The target is a regulatory protein from Actinomycetota, or possibly one domain of it: MRLPIETSNLTFIVVAPPQPVLDFDSKQPRVDANGQPIFTFGVVALGSEGADIINVKVSTEPKGLVLGGQVKVAGLVATTWAMGDRNGVSFRAERVEVLSGPATKAPVAA

The starting antibody Fv, with heavy (HC) and light (LC) chains each numbered sequentially: VH: QITLKESGPTLVKPTQTLTLTCTVSGFSLTGHDVNWIRQPPGKALEWLGVIWAGGSTDYNAAFMSRLTITKDNSKNQVVLTMNNMDPVDTATYYCARGIGLDYIFSFQYWGQGTLVTVSS VL: DIQMTQSPSSLSASVGDRVTITCKASQDINSRLAWYQQKPGKAPKLLIYDARYRHTGVPDRFSGSGYGTDFTFTISSLQPEDIATYFCQQGYKLPFTFGQGTKLEIK

The predicted pose of the binder on its target:
Amino acid sequence: MRLPIETSNLTFIVVAPPQPVLDFDSKQPRVDANGQPIFTFGVVALGSEGADIINVKVSTEPKGLVLGGQVKVAGLVATTWAMGDRNGVSFRAERVEVLSGPATKAPVAA
Amino acid sequence: QITLKESGPTLVKPTQTLTLTCTVSGFSLTGHDVNWIRQPPGKALEWLGVIWAGGSTDYNAAFMSRLTITKDNSKNQVVLTMNNMDPVDTATYYCARGIGLDYIFSFQYWGQGTLVTVSS
Amino acid sequence: DIQMTQSPSSLSASVGDRVTITCKASQDINSRLAWYQQKPGKAPKLLIYDARYRHTGVPDRFSGSGYGTDFTFTISSLQPEDIATYFCQQGYKLPFTFGQGTKLEIK
Repeated sequence: MRLPIETSNLTFIVVAPPQPVLDFDSKQPRVDANGQPIFTFGVVALGSEGADIINVKVSTEPKGLVLGGQVKVAGLVATTWAMGDRNGVSFRAERVEVLSGPATKAPVAA
Repeated sequence: QITLKESGPTLVKPTQTLTLTCTVSGFSLTGHDVNWIRQPPGKALEWLGVIWAGGSTDYNAAFMSRLTITKDNSKNQVVLTMNNMDPVDTATYYCARGIGLDYIFSFQYWGQGTLVTVSS
Repeated sequence: DIQMTQSPSSLSASVGDRVTITCKASQDINSRLAWYQQKPGKAPKLLIYDARYRHTGVPDRFSGSGYGTDFTFTISSLQPEDIATYFCQQGYKLPFTFGQGTKLEIK
């Protein structure tokens, strides 16, 4: 079942930088309908009721995604699936935009 | 390189048991599911069943009373056994592996197929 | 079981034509649809997965679209090597099921 995720009340922090999704056999990037490489990246989704770590696929190479950076995830869709004794949830987004990098070095005794 | 190849008898008499072996290469049976699919001459493909990476099976209800799929992970072999063959079971039999993505059950890799004729 | 109905069952077209084949599922399958090409005496070849994604190495003249129950497969400019039968397949629920096929010929 495809479940569009309302993101206006969520904060997304990068916890895994983007990597291309590779075909196991050929080691070539998997591509979307337009021939663009599919990338996966990890975020924590922070909401009022807690935090979830998710891996998100996007069909456009995201740029500027660094560990600890905040991003906007647009068009986020969760796809639930079950087949035999296997099940899971996969996440895809239409695009991802950098909002900020990691917090600047905090004012510490330095 | 990923390959699948079906082997076994090409002629079976009605009521006999068909045994086909799918020999795989280039991937592990502990990490991937293998499906059996057949195509009667000039007709649509019919999914018969699957053996999952973990070793459990699911069968098409139309065939489940006479269908068994087993595997030997160390020999890279998946075996289809189909009892009580009938002339309507004449078809090309394929083993196939999925694309290997979570919820996507599309068959990327196919064996060449083997035609099994059921005739007196 | 989910029934997959293709239209048309056969089609004749000229090189360079745009070809469209449709597939209708008897119930909602989300995007869980694949398209295959099969040439005589050969195993099916995966072209499109998850309704709209081209499999690696598939020419960009092949495309797919749709969601729910109604799906479309398009060849934007037909080539001589595209003579084949085309099948849809749902991967949403067991048993996996296939359309009856569309035989494509060049006139």

Every structure and binding outcome here is a computed prediction, and nothing has been measured.

## Design 1: LC Y53H

LC Y53, in CDR-L2, rests against target D32 and R92 and hydrogen-bonds to the latter. Does LC Y53H hurt binding?

Prediction: Yes, it hurts. The antibody can no longer be placed on the target with confidence. Histidine is shorter and lacks tyrosine's hydroxyl, so it probably cannot reproduce these contacts. The starting design remains the parent sequence, the best so far and the base for the next swap.

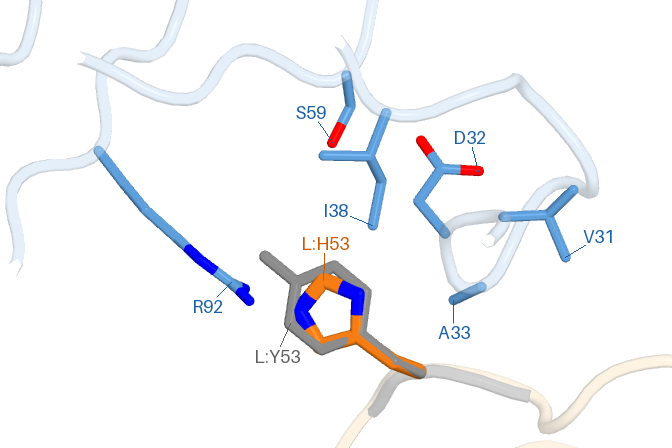
LC Y53H laid onto the parent's pose, with the old side chain gray, the new one orange and target residues, including D32 and R92, blue. Throughout, dashed lines are the polar contacts of just the one model drawn; the text goes by what most predictions agree on, which may be fewer bonds.

## Design 2: HC D102F and Y103Q

In CDR-H3, HC D102 touches target W81 and hydrogen-bonds to S90, while HC Y103 lies against target T79, W81 and S90. How would you describe the impact of HC D102F with Y103Q?

Prediction: Negative, most likely. No reliable binding mode emerges. Losing either the aspartate's hydrogen bond or the tyrosine's ring could be responsible, and the pair cannot tell us which.

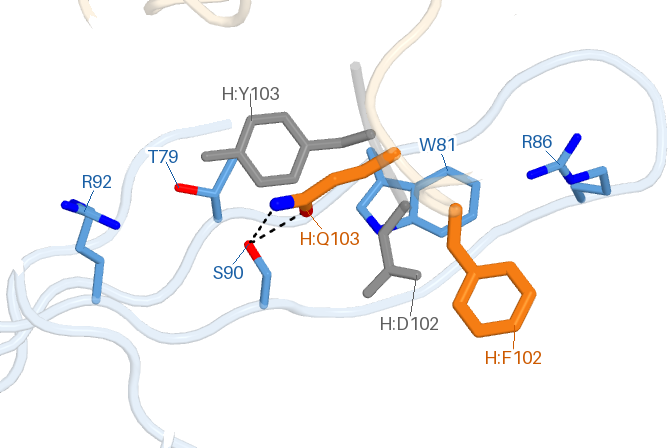
HC D102F and Y103Q beside target T79, W81 and S90.

## Design 3: HC D58Y and I99E

HC D58, in CDR-H2, grazes target G84. HC I99, in CDR-H3, leans on target R30 and hydrogen-bonds to it through the backbone. Do HC D58Y and I99E leave affinity intact?

Prediction: No, affinity drops. The modelled complex becomes uncertain. Glutamate beside arginine sounds attractive, but a salt bridge needs suitable geometry. Lost isoleucine packing or the bulk of the new tyrosine may be the cost.

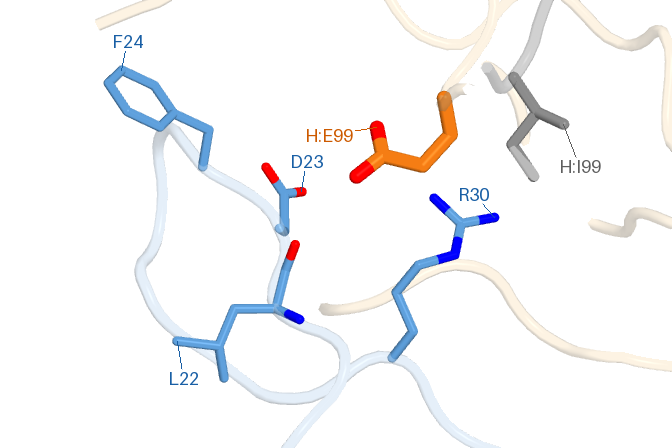
HC I99E near target D23, F24 and R30.

## Design 4: HC Y103I and LC D50K

HC Y103 covers target T79, W81 and S90, whereas LC D50, in CDR-L2, has no lasting target contact. HC Y103I with LC D50K: keep or toss?

Prediction: Toss; binding worsens. The antibody finds no dependable position. Branched isoleucine may fit poorly where a flat ring lay, or the charge reversal may disturb nearby loops.

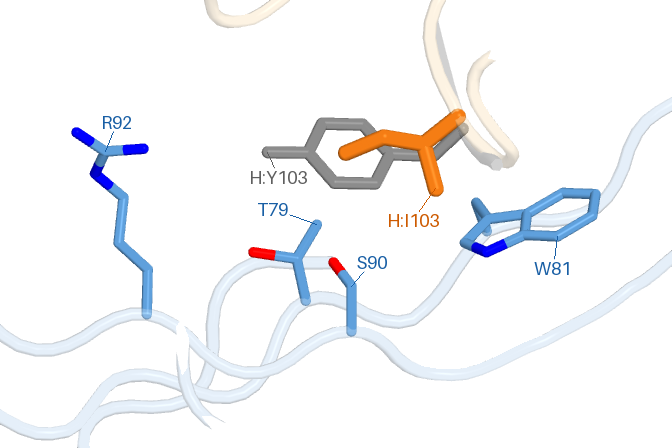
HC Y103I beside target T79, W81 and S90.

## Design 5: HC S56D

HC S56, in CDR-H2, hydrogen-bonds to target D85. Does HC S56D make this a weaker binder?

Prediction: Yes, a weaker binder. Its placement is no longer trustworthy. Serine can donate a hydrogen bond to a carboxylate, while a charged aspartate cannot, so the swap probably turns attraction into repulsion.

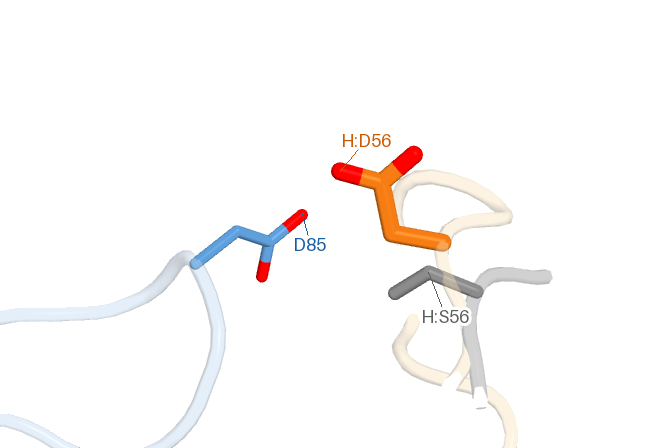
HC S56D next to target D85.

## Design 6: LC R54L and K93E

LC R54, in CDR-L2, hydrogen-bonds to the backbone of target A33, and LC K93, in CDR-L3, brushes target M83. Do LC R54L and K93E do anything to binding at all?

Prediction: Not really, the pair is neutral. Leucine settles against target A33, glutamate still only brushes target M83, and HC I99 loses its backbone bond to target R30. The new packing may offset the lost bonds. Without a gain, the parent sequence stays as it is.

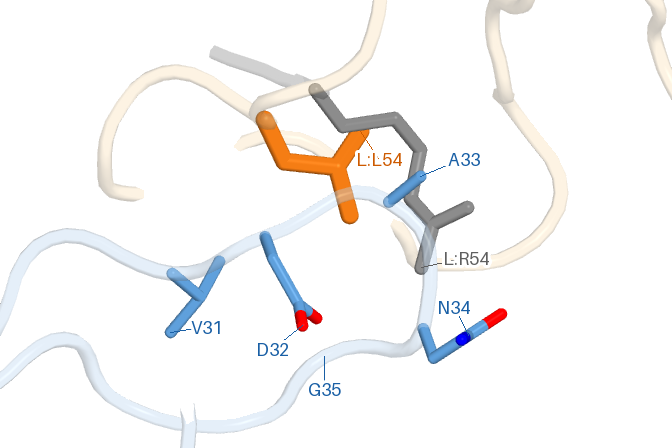
LC R54L beside the target loop from V31 to G35.

## Design 7: LC L94G

LC L94, in CDR-L3, sits against target M83. Does LC L94G hurt binding?

Prediction: Yes, it hurts binding. No convincing complex forms. Target M83 also meets HC W52, HC F105 and LC F96, and glycine probably leaves a gap in this hydrophobic cluster. It may also loosen the loop.

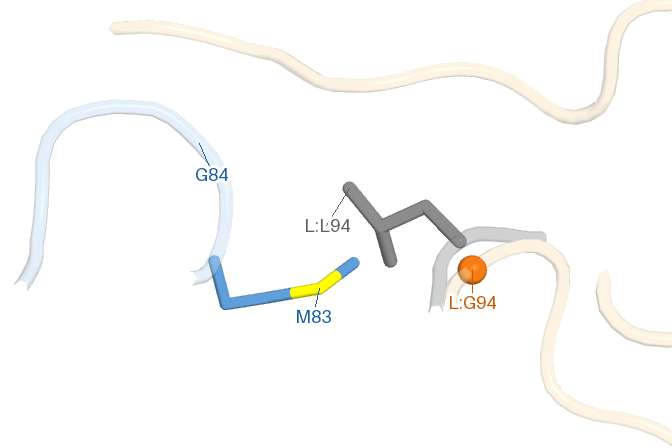
LC L94G near target M83 and G84.

## Design 8: HC Y103S and LC S31G

The HC Y103 ring spans target T79, W81 and S90, and LC S31, in CDR-L1, just reaches target R2. What is the impact of HC Y103S with LC S31G?

Prediction: Negligible, most likely. The new serine touches only target W81, and the glycine makes no stable contact. Elsewhere, HC R97 gains a salt bridge to target D25, and the backbones of LC R52 and target A33 form a hydrogen bond, which may compensate. Neither swap is kept, but the ring appears dispensable here, so its loss alone may not explain designs 2 and 4.

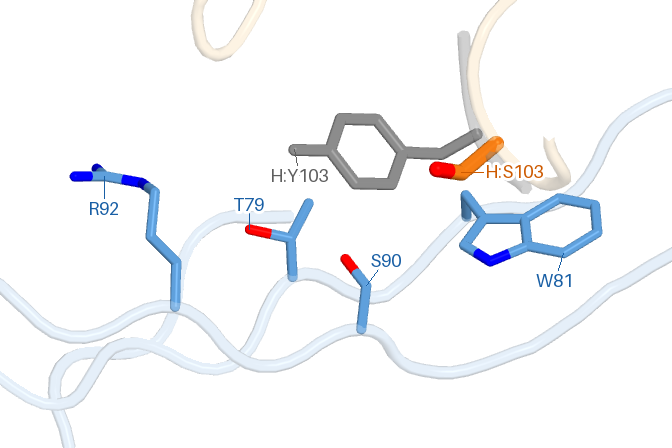
HC Y103S beside target T79, W81 and S90.

## Design 9: LC N30E

LC N30, in CDR-L1, lightly touches target M1 and R2. Does LC N30E leave affinity where it is?

Prediction: No, affinity actually increases. Glutamate touches the same residues just as lightly, so the contacts do not explain the gain, though attraction to the positive target R2 is plausible. LC N30E joins the parent sequence.

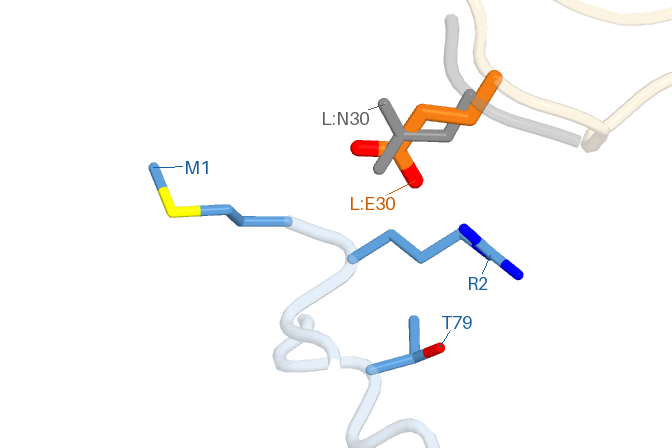
LC N30E near target M1, R2 and T79.

## Design 10: HC D102Q

In the new parent sequence, HC D102 forms a salt bridge with target K57, touches target W81 and S90, and hydrogen-bonds to that serine. HC D102Q: keep or toss, binding-wise?

Prediction: Toss; binding worsens. The antibody's position becomes uncertain. Glutamine can hydrogen-bond, but it is longer and uncharged. This site probably needs a short, negative side chain, which would also fit the result with phenylalanine in design 2.

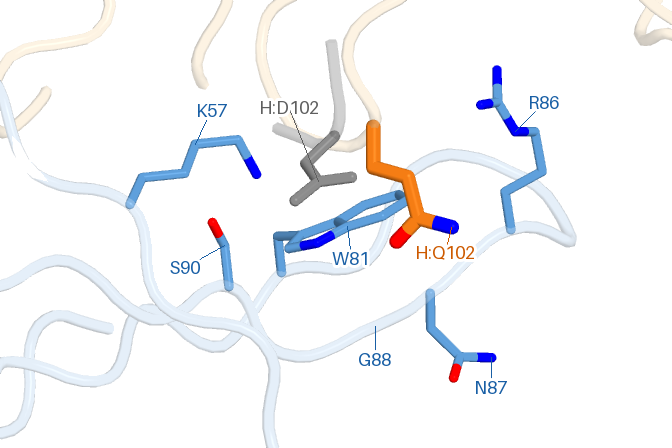
HC D102Q laid onto the parent's pose, near target K57, W81 and S90.

## Design 11: LC R52E and K93E

LC R52, in CDR-L2, lies close to target R92, another positive residue, and LC K93 skims target M83. Might LC R52E with K93E make a weaker binder?

Prediction: Not weaker; stronger, in fact. LC E52 rests on target A33, while LC E93 still skims target M83. Relief of the repulsion between arginines is a likely reason, especially as the earlier pair containing LC K93E is neutral, but neither swap is tested alone. Both enter the parent sequence.

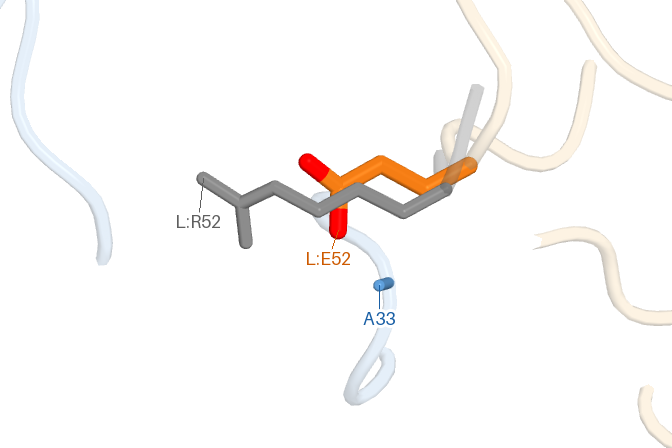
LC R52E beside target A33.

## Design 12: HC G31D

HC G31, in CDR-H1, makes no consistent contact with the target. Does HC G31D do anything to binding?

Prediction: Not really, it's neutral. Aspartate finds no steady partner either and presumably faces solvent. The parent sequence keeps glycine.

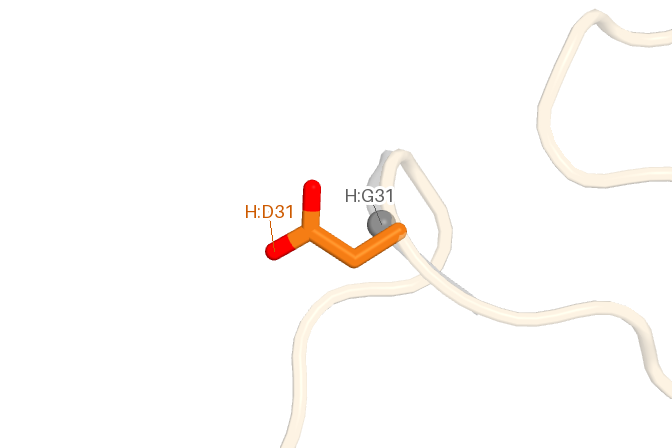
HC G31D, with no target residue close enough to draw.

## Design 13: HC G100K

HC G100 lies in CDR-H3 and has no persistent target contact. Does HC G100K hurt binding?

Prediction: No, it helps. Lysine lies against target F24, where its long hydrocarbon stem and positive tip could both suit the aromatic ring. HC R97 gains a salt bridge to target D25, and LC Y49 a hydrogen bond to target R30. Meanwhile, HC I2 shifts from target F24 to D25, and LC T56 leaves target D23. The benefit may come from this rearrangement as well as the new contact. The parent sequence takes HC G100K.

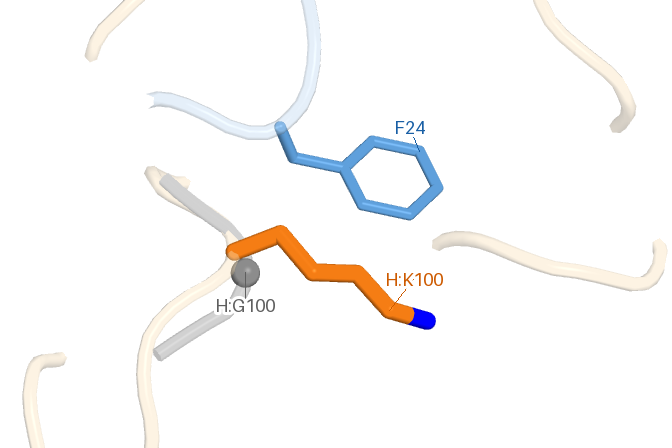
HC G100K beside target F24.

## Design 14: LC H55E and G91S

LC H55, in CDR-L2, makes glancing contact with target D23 and R30, as LC G91, in CDR-L3, does with target M83. How would you describe the impact of LC H55E with G91S?

Prediction: Positive, most likely. LC E55 forms a salt bridge with target R30 but also approaches the negative target D23, while LC S91 stays marginal. HC I99 stops packing against target R30, and HC D102 loses its hydrogen bond to target S90. The salt bridge plausibly outweighs these costs, although the serine may contribute too. Both swaps are carried forward.

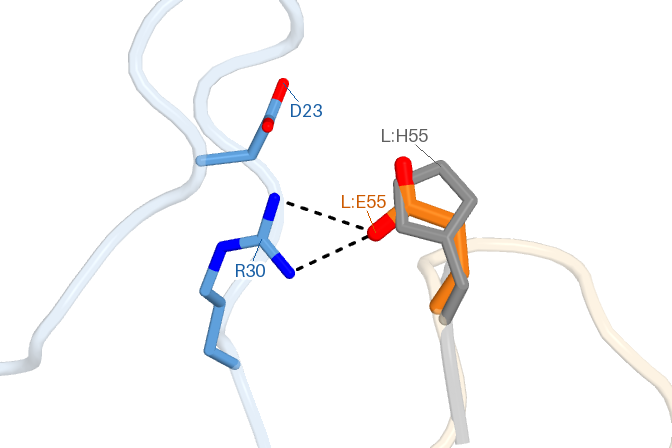
LC H55E near target D23 and R30.

## Design 15: LC E30L

LC E30 now hydrogen-bonds to the backbone of target M1. Does LC E30L leave affinity intact?

Prediction: No, affinity drops. Leucine only grazes target M1 and R2, and HC D102 trades its packing against target S90 for a hydrogen bond. Glutamate has now outranked both asparagine and leucine, suggesting that this corner favors a negatively charged hydrogen-bond acceptor. The glutamate stays.

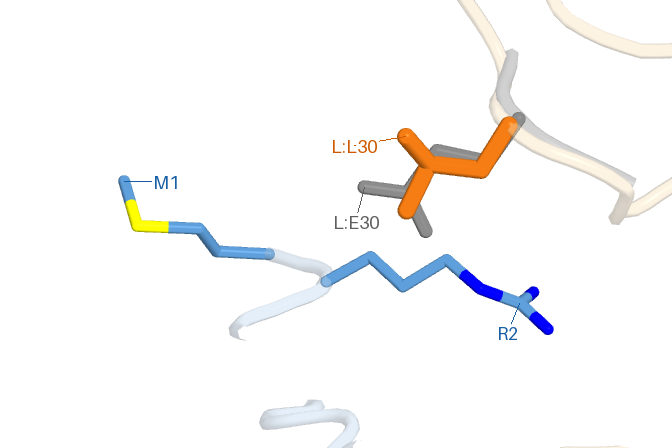
LC E30L near target M1 and R2.

## Design 16: HC I99P

HC I99 retains only a faint contact with target R30. HC I99P: keep or toss?

Prediction: Either, as binding is essentially unaffected. Proline brushes target F24 and R30. HC L101 gains packing against target R30, and HC D102 regains its contact with target W81 and its hydrogen bond to S90. The loop seems to accommodate proline's rigid backbone, but the parent sequence keeps isoleucine.

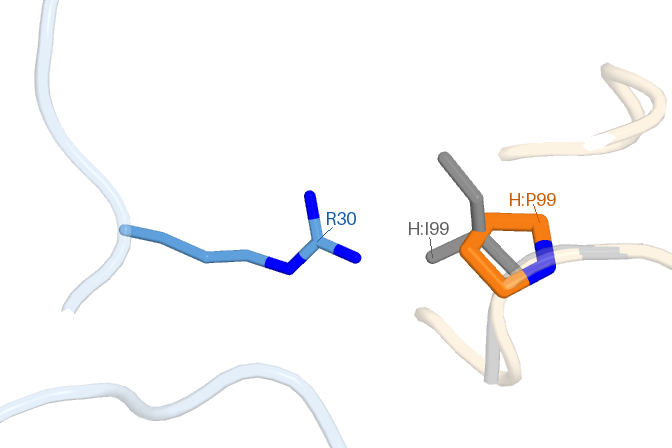
HC I99P beside target R30.

## Design 17: LC L94M

LC L94 still presses against target M83. Does LC L94M make this a weaker binder?

Prediction: Not weaker, just equivalent. Methionine preserves the contact, while HC D102 gains a hydrogen bond to target S90 and LC Y53 gains packing against target R92. Set beside the glycine result, this suggests that hydrophobic bulk matters here more than exact shape. Leucine is retained.

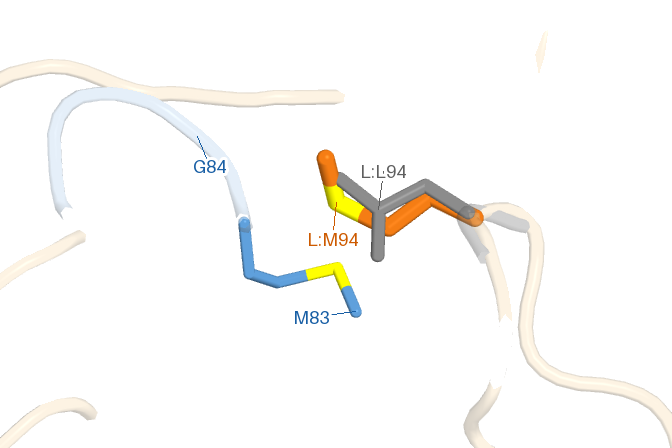
LC L94M near target M83 and G84.

## Design 18: HC D58N

HC D58 scarcely reaches target G84. Does HC D58N do anything to binding at all?

Prediction: Not really, it's neutral. Asparagine makes the same slight contact, so the charge appears unimportant here. The swap is not kept.

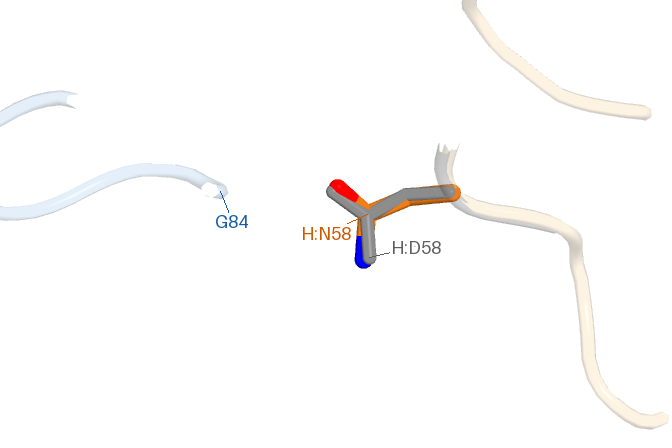
HC D58N beside target G84.

## What this target wants

The best overall is design 14, which carries HC G100K and LC N30E, R52E, H55E, G91S and K93E. It is predicted to be far better than the start, and its interface is modelled with confidence.

Its sequence: VH: QITLKESGPTLVKPTQTLTLTCTVSGFSLTGHDVNWIRQPPGKALEWLGVIWAGGSTDYNAAFMSRLTITKDNSKNQVVLTMNNMDPVDTATYYCARGIKLDYIFSFQYWGQGTLVTVSS VL: DIQMTQSPSSLSASVGDRVTITCKASQDIESRLAWYQQKPGKAPKLLIYDAEYRETGVPDRFSGSGYGTDFTFTISSLQPEDIATYFCQQSYELPFTFGQGTKLEIK

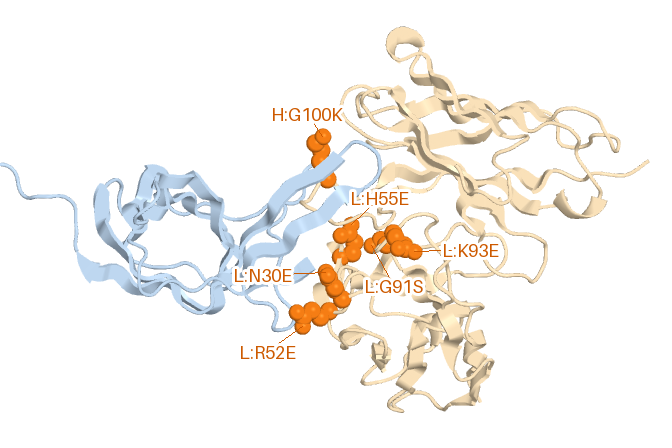
The final complex, with the target pale blue, the antibody pale orange and side chains that differ from the start as orange spheres.

The predictions favor a hydrophobic center. HC W52, HC F105, LC L94 and LC F96 gather around target M83, with leucine or methionine serving about equally at LC 94. HC F105 and Y103 cover target W81, although serine is tolerated at HC 103 alongside LC S31G.

Around that center, they favor complementary charges. HC D33, HC D102 and LC E55 meet target R86, K57 and R30, respectively, and HC R97 meets target D25. Single swaps support aspartate at HC 102, glutamate at LC 30 near target M1 and R2, lysine at HC 100 against target F24, serine at HC 56 beside target D85, and tyrosine at LC 53 against target D32. Support for LC E52 and E55 comes only from paired swaps, and HC D33, HC R97 and the aromatic residues around target M83 are judged from their contacts alone.

The predictions argue against stripping the side chain from LC 94, replacing the LC 53 tyrosine with histidine, or removing the charge at HC 102 or LC 30. They also warn against adding acids indiscriminately: an acid is expected to do little at HC 31, where it has no partner, and to weaken binding at HC 56, where it would face the target's own D85.